The target is the probable mercury resistance operon repressor.

Target sequence: MKSPALAGSLATAEVPCTHPDTTARFFRALADPTRLKLLQFILRGERTSAECVEHAGISQPRVSVHLSCLVDCGYVSARRDGKKLRYSVGDPRVADLVMLARCLAADNAAALDCCTRIPGEGEQR

Starting minibinder sequence: SEELRELQRQYQATFEEFMDVLNDGEAELARMRREGRPDLPRRAAELKEKRRAGYRRLMALRAAINRVEAAQ

Backbone model:
């Protein structure tokens, strides 16, 4: 005699954290052009904060906020290297996602560049 | 494994080449648009096909990596 009820109840408990709102928040993290630029820079290789600041051309505090967001949202991992933090992409599927998005956006660039239905960076409606 | 590490190196190299293709293509089309080039539609179609081919190559490498990881 076995207890198949335990297997059944085990199978049903694990999904309540996946909401459409969560996925929308995940994509919203990439809606900032500077943050997307930094993510793509880190996708090309592990980077320090100083390298990210040089690449982004904005202040260090601004870059630190963007990097923290990328880490908190799961796009990037930070590891300690002495007194420095080094950033890399922990999940290799992030590269796949970003490259697919780049391809689709480039295919539709004319429509996207002229679109008045998608809010711009300044919410100019 | 040695096979997995080689595939990962190939993916990374291909990814960096493809990133350059995307960046170069975007810059080229932006320049052609500003110049009012009459061949812009033809060039855009060529670059679209180049993007499709590049993404296909990356995904083939991803699939190979996944197969090796699943077998380990």
């Amino acid at each position: 005699m076995k207890s198949p009820a335990l297997a059944g109840s085990l199978a049903t408990a694990e999904v309540p954290c996946t909401h459409p709102d969560t996925t929308a928040r995940f994509f919203r993290a990439l809606a900032d052009p500077t943050r997307l630029k930094l993510l793509q820079f880190i996708l090309r290789g592990e980077r320090t904060s100083a390298e990210c600041v040089e690449h982004a051309g904005i202040s260090q505090p601004r870059v630190s906020v963007h990097l923290s967001c990328l880490v908190d949202c799961g796009y990037v991992s930070a590891r300690r290297d002495g007194k420095k933090l080094r950033y890399s992409v922990g999940d290799p599927r992030v590269a796949d996602l970003v490259m697919l998005a780049r391809c689709l956006a480039a295919d539709n660039a004319a429509a996207l560049d002229c679109c008045t239905r998608i809010p711009g960076e300044g919410e100019q409606r | 494994s040695e096979e997995l590490r080689e595939l990962q190196r190939q993916y990374q190299a291909t990814f960096e080449e493809f990133m350059d293709v995307l960046n170069d293509g975007e810059a080229e089309l932006a320049r052609m648009r500003r110049e009012g080039r009459p061949d812009l539609p033809r060039r855009a179609a060529e670059l679209k096909e180049k993007r499709r081919a590049g993404y296909r190559r990356l995904m083939a490498l991803r699939a190979a990596i996944n197969r090796v990881e699943a077998a380990q």

All structures and binding outcomes here are computed predictions, with no experimental measurements behind them.

If the binder edit R33->M is tested, it should come out level with the baseline, meaning the best design so far and for now the starting sequence. R33, on the binder's first helix, only grazes the target's D113, and methionine finds no lasting partner. The arginine seems to contribute little, and the baseline stays as it is.

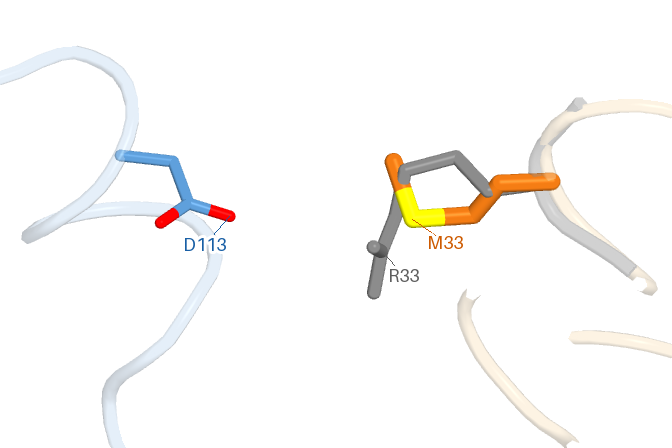
R33->M near the target's D113, with the old side chain in gray, the new one in orange and target residues in blue. Here and below, any dashes link polar atoms that lie close in one sampled model; the text follows the consensus of the predictions, so the two can differ.

Here's what K48->R does to this binder: it leaves predicted affinity about unchanged. K48, on the second helix, rests against the target's D107, and arginine does the same. Both offer a long, positively charged side chain to an acidic neighbor, which probably makes them interchangeable. The baseline keeps K48.

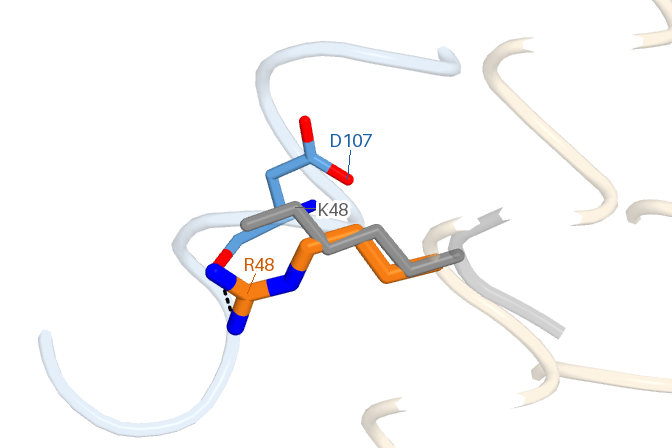
K48->R beside the target's D107.

E16->N is likely a large improvement. On the first helix, E16 only brushes the target's R44, whereas the shorter, neutral asparagine settles against it. The binder's M19 meanwhile loses contact with the target's M99. Glutamate might look like the natural partner for arginine, but it forms no salt bridge here, so fit may matter more than charge at this position. This mutant becomes the baseline.

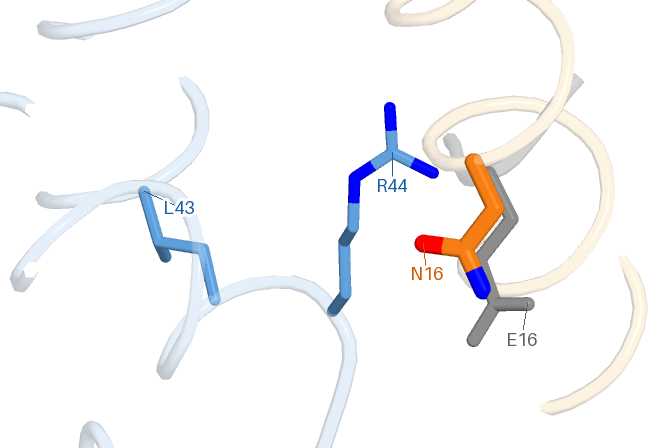
E16->N with the target's L43 and R44.

Versus the baseline, E26->H is predicted to bind worse. E26, on the first helix, forms a salt bridge with the target's R102, while the mostly neutral histidine has no stable hold on the target. The binder's M19 regains its contact with the target's M99, but that apparently cannot make up for the lost charge pair. E26 stays.

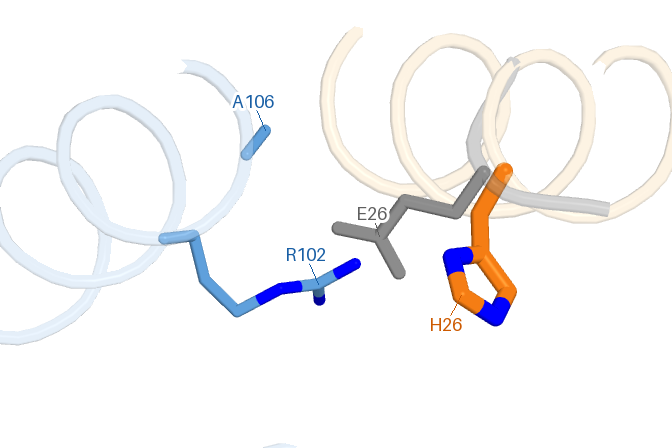
E26->H with the target's R102 and A106.

Binding with L58->G is expected to improve. L58, on the second helix, lies against the target's M99, which glycine hardly reaches. Elsewhere, the binder's Y11 gains contact with the target's A95 and a hydrogen bond to the backbone of D96, and the binder's F18 meets the target's R102. The binder's M19, L22 and K48 ease away from the target's R44, M99 and D107, respectively. Glycine usually costs a helix some stability, but removing the leucine may let this binder seat itself better. The edit joins N16 in the baseline.

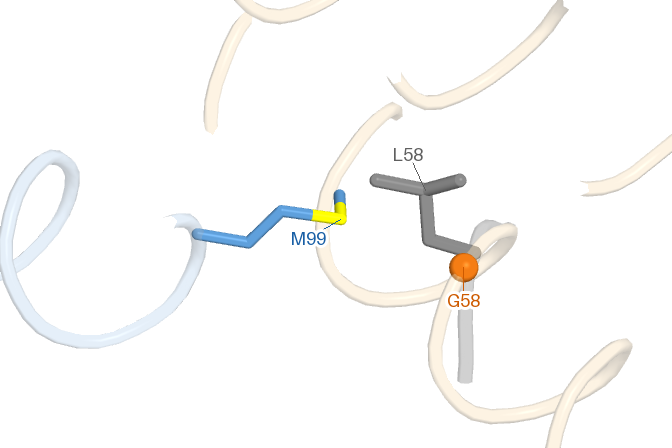
L58->G beside the target's M99.

Once F15->A is in place, the binder is predicted to hold the target far more loosely. The F15 ring extends from the first helix into a hydrophobic patch formed by the target's L43, A95 and M99, and alanine retains only a faint touch on M99. The binder's F18 and M19 also lose contact with the target's R102, and M19 with V98. Leaving the patch unfilled probably outweighs the renewed contact between the binder's K48 and the target's D107. F15 stays.

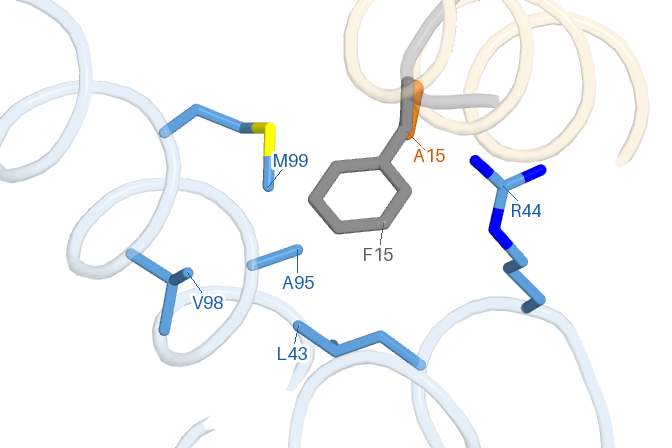
F15->A among the target's L43, R44, A95, V98 and M99.

If L22->W is tested, it should come out behind the baseline. L22, on the first helix, leans on the target's R102, and tryptophan spreads farther to cover C103 and A106 too. However, R102 loses its hydrogen bond from the binder's N23 and its salt bridge with the binder's E26. The bulky ring appears to gain surface at the expense of more useful polar contacts, so L22 is kept.

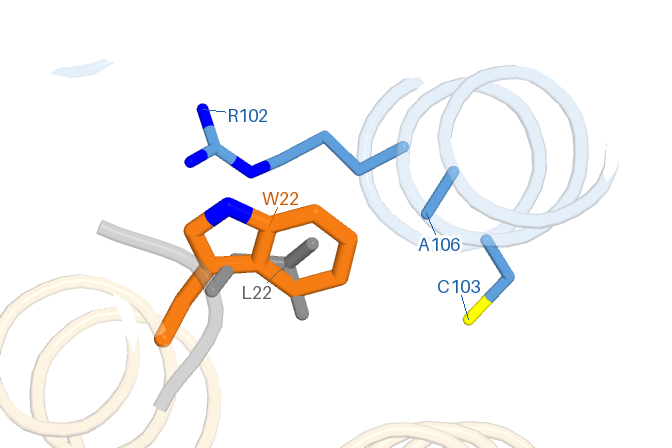
L22->W with the target's R102, C103 and A106.

Here's what D20->R does to this binder: it sharply lowers predicted affinity. D20, on the first helix, makes a salt bridge with the target's R44, and arginine in its place finds no lasting contact. Reversing the charge removes an attraction and probably adds repulsion, which a new contact between the binder's F15 and R44 does not appear to offset. The baseline keeps D20.

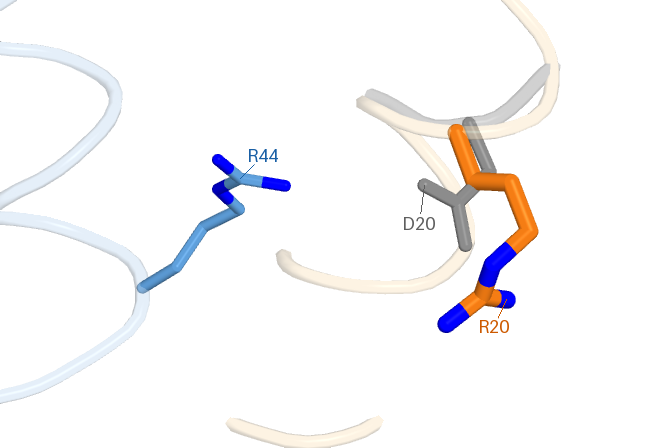
D20->R beside the target's R44.

F15->M is likely a large setback. Methionine still reaches the target's L43 and M99 but misses A95. As with alanine, the binder's F18 and M19 come away from the target's R102, and M19 from V98. Together the two mutants suggest that hydrophobicity alone is not enough here, and that the broad, rigid ring both fills the patch and helps position its neighbors. F15 stays again.

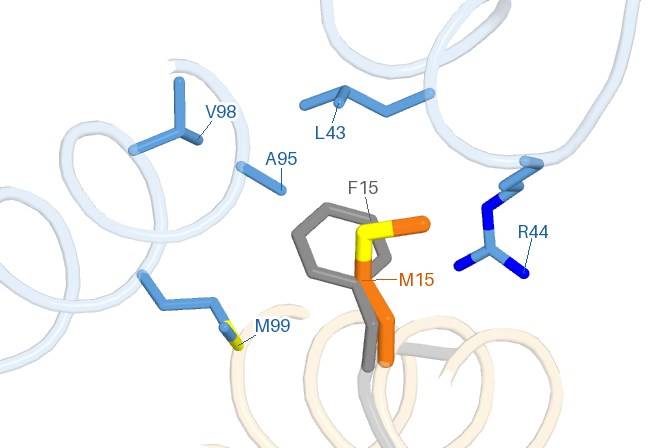
F15->M among the target's L43, R44, A95, V98 and M99.

Versus the baseline, Y55->R is expected to bind worse. Y55, on the second helix, covers the target's M99 and L100. Arginine keeps those contacts and adds C103, while the binder's M19 slips off the target's V98. A plausible cost is the placement of a charged group against a largely nonpolar surface. The edit is not carried forward.

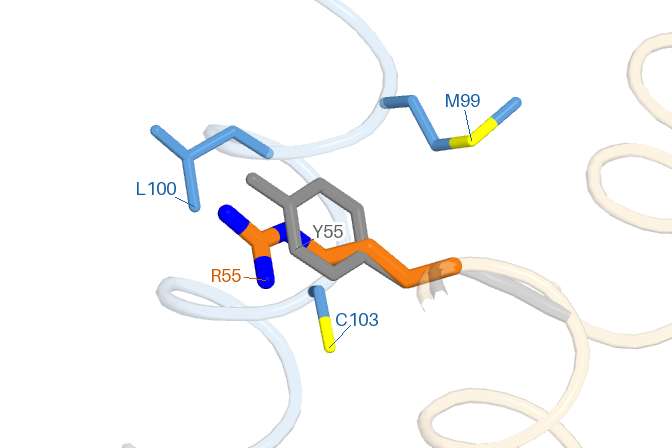
Y55->R with the target's M99, L100 and C103, the old binder superimposed on the new pose.

Predicted binding with M19->Y worsens greatly. In the current baseline, M19 on the first helix sits against the target's V98 and R102. Tyrosine lies against the target's Q40 and R44 instead, and the binder's F15 also picks up R44. The stiffer, larger side chain may be unable to fit where the flexible methionine does. M19 is kept.

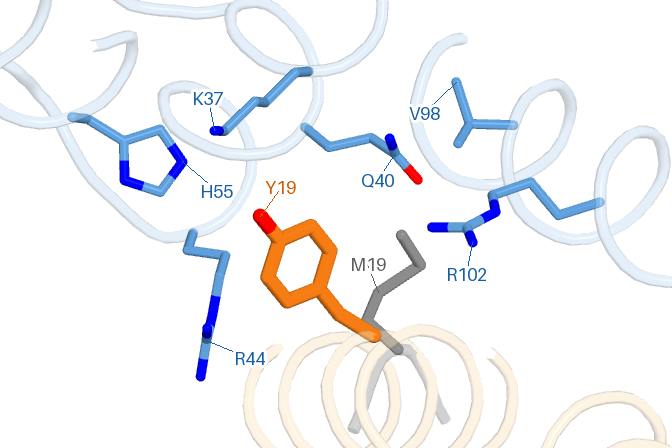
M19->Y with the target's K37, Q40, R44, H55, V98 and R102.

Once Y11->I is made, the binder is expected to grip the target much more weakly. Y11, on the first helix, rests on the target's A95 and hydrogen-bonds to both the side chain and the backbone of D96. Isoleucine, shorter and without a hydroxyl, keeps none of this, and the binder's R62 also fits less closely against D96. Tyrosine's reach and polar tip seem to anchor this end of the interface, and it stays.

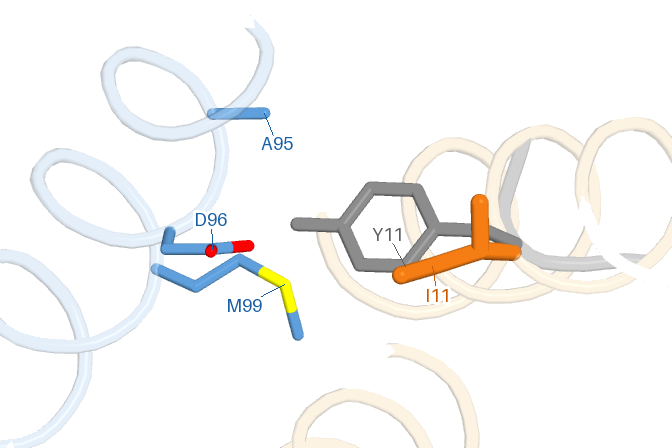
Y11->I with the target's A95, D96 and M99.

If R52->F is tested, it should fall behind the baseline. At this second-helix position, arginine and phenylalanine alike only skim the target's C103, and nothing else shifts at the interface. The contacts do not explain the decline. The baseline keeps R52.

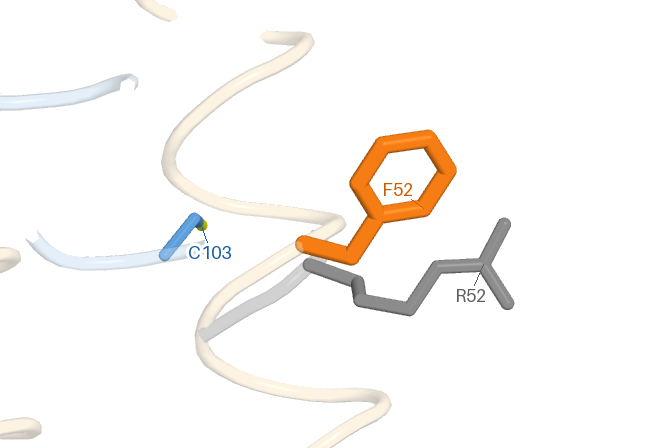
R52->F near the target's C103.

Here's what Y55->L does to this binder: it keeps computed affinity about the same. Leucine preserves the tyrosine's contacts with the target's M99 and L100 and adds C103. Arginine reaches those same residues yet fares worse, which suggests that the position prefers an uncharged, hydrophobic side chain and does not require a ring. With no clear gain, Y55 remains.

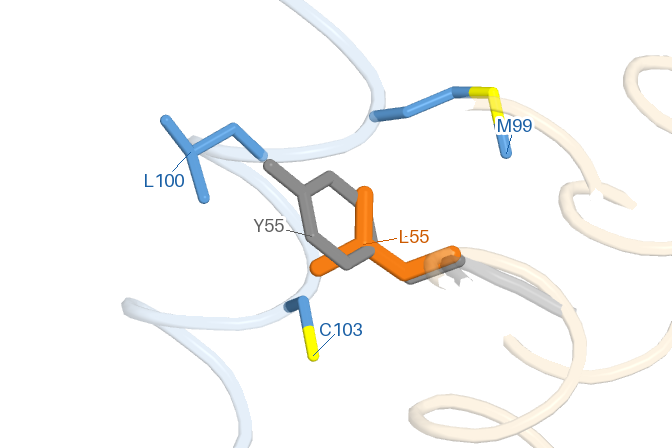
Y55->L with the target's M99, L100 and C103.

K48->H is likely a major setback. In this baseline K48 only brushes the target's D107, and histidine makes no sustained contact. Farther away, the binder's R51 loses its hydrogen bond to the backbone of the target's A106 and the binder's M19 leaves the target's R102, although the binder's Y55 gains the target's C103. Those losses may account for the drop. Since arginine is tolerated on the starting design, a positive charge near D107 may matter as well. K48 stays.

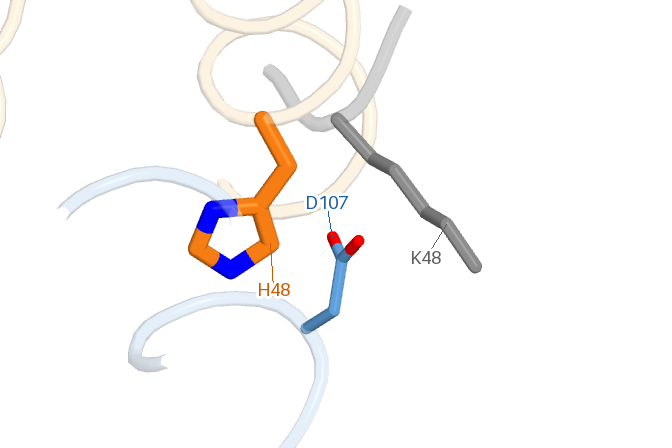
K48->H near the target's D107.

Versus the baseline, F18->L is predicted to bind better. F18, on the first helix, touches the target's M99, R102 and C103, and leucine keeps M99 and C103. The binder's Y55 now reaches C103 too, while the binder's M19 gives up the target's V98. The smaller side chain may let the helices close more comfortably around this patch, though the same two shifts also appear in mutants that fare worse and cannot explain the gain alone. L18 joins N16 and G58 in the baseline.

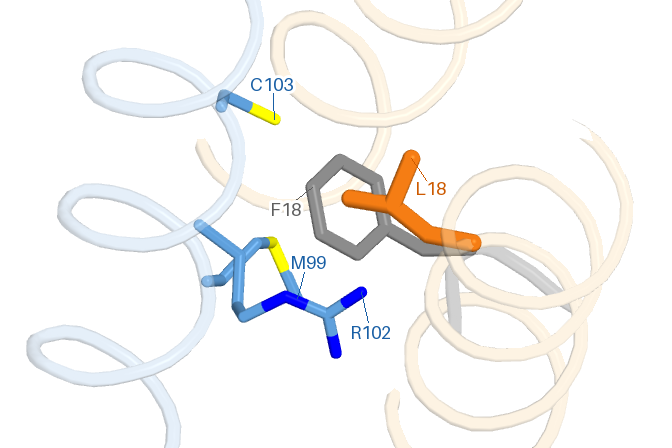
F18->L with the target's M99, R102 and C103.

Binding with Q12->M is expected to worsen. Q12, on the first helix, hydrogen-bonds to the backbone of the target's L43. Methionine is similar in length but lacks the amide, and it makes only glancing contact with the target's L43 and R44. The missing hydrogen bond is the likely cost, and Q12 is kept.

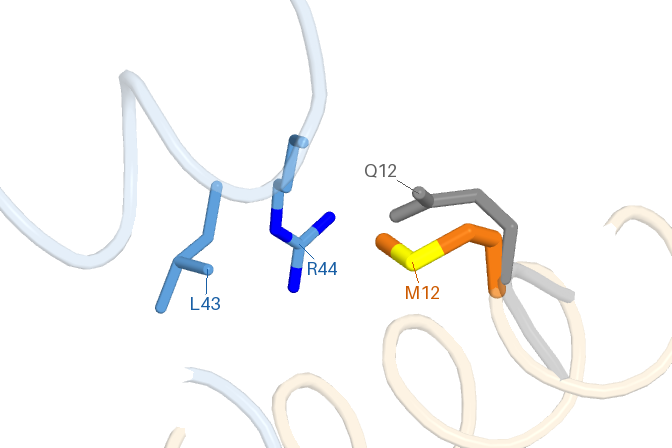
Q12->M with the target's L43 and R44.

Once R62->K is introduced, the binder is predicted to hold the target more loosely. R62, on the second helix, lies along the target's P92 and D96, with a hydrogen bond to the P92 backbone and a salt bridge to D96. Lysine retains only the salt bridge. Charge thus seems to be just part of the job, with arginine's flat, branched tip supplying the rest. R62 stays.

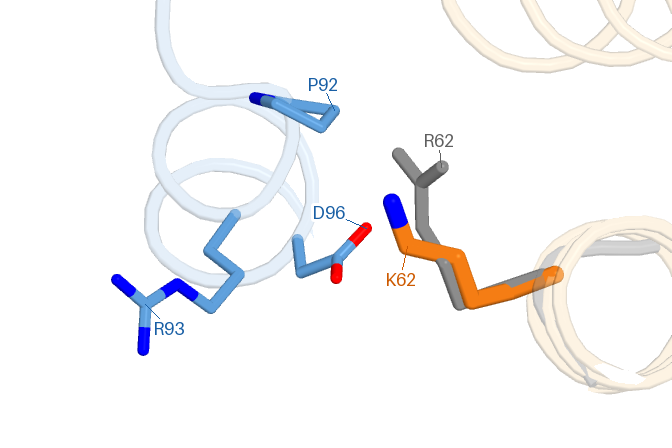
R62->K with the target's P92, R93 and D96.

If K50->E is tested, it should come out level with the baseline. Neither lysine nor glutamate engages the target from this second-helix position, which is probably why even a charge reversal makes little difference. The baseline keeps K50.

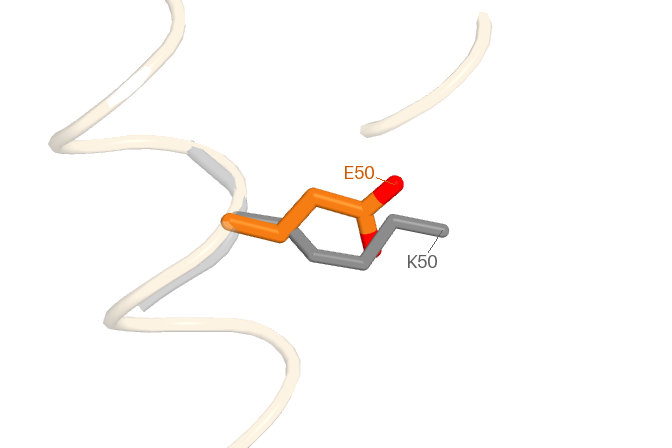
K50->E, with no target residue near enough to be drawn.

The best design overall carries E16->N, F18->L and L58->G. It is predicted to bind far better than the starting design, and its interface is modelled with confidence.

Final minibinder sequence: SEELRELQRQYQATFNELMDVLNDGEAELARMRREGRPDLPRRAAELKEKRRAGYRRGMALRAAINRVEAAQ

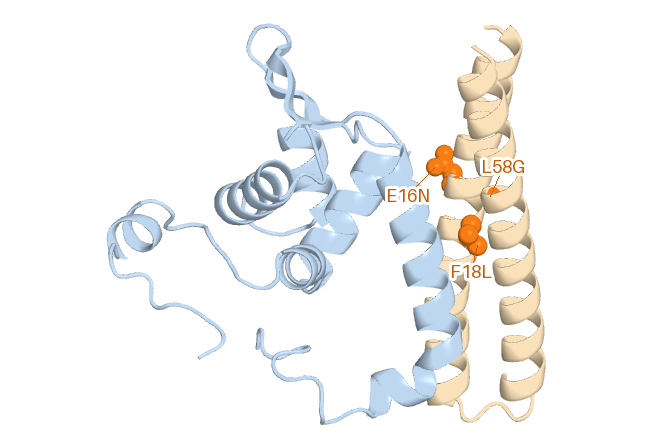
The whole final complex, with the target in pale blue, the binder in pale orange and the side chains that differ from the start as orange spheres.

The predictions favor a binder that covers the target's hydrophobic surface around M99 with side chains of well-matched size. On the binder's first helix, that means the F15 ring against the target's L43, A95, V98 and M99, leucine at position 18 against the target's M99 and C103, and nonaromatic M19 and L22 along the target's R102. On the second helix, position 55 covers the target's M99 and L100 about equally well as tyrosine or leucine. Smaller can be better, as with asparagine at binder position 16 and glycine at 58.

Around that core, the predictions favor specific polar partners. The target's D96 takes the binder's Y11 and R62, its R44 takes D20, its R102 takes N23 and E26, and its D107 takes R51, with lysine or arginine nearby at position 48. The binder's Q12, R51 and R62 also hydrogen-bond to the target's backbone at L43, A106 and P92, respectively. The roles of N23 and R51 rest on modelled contacts, since neither is edited.

Binder positions 33 and 50 tolerate the edits tried. The predictions argue against shrinking F15 or Y11, placing large rings at 19 or 22, and putting a positive charge at 20 or 55. They also disfavor histidine at 26 or 48, phenylalanine at 52, and look-alike replacements for Q12 or R62 that give up a hydrogen bond to the target's backbone.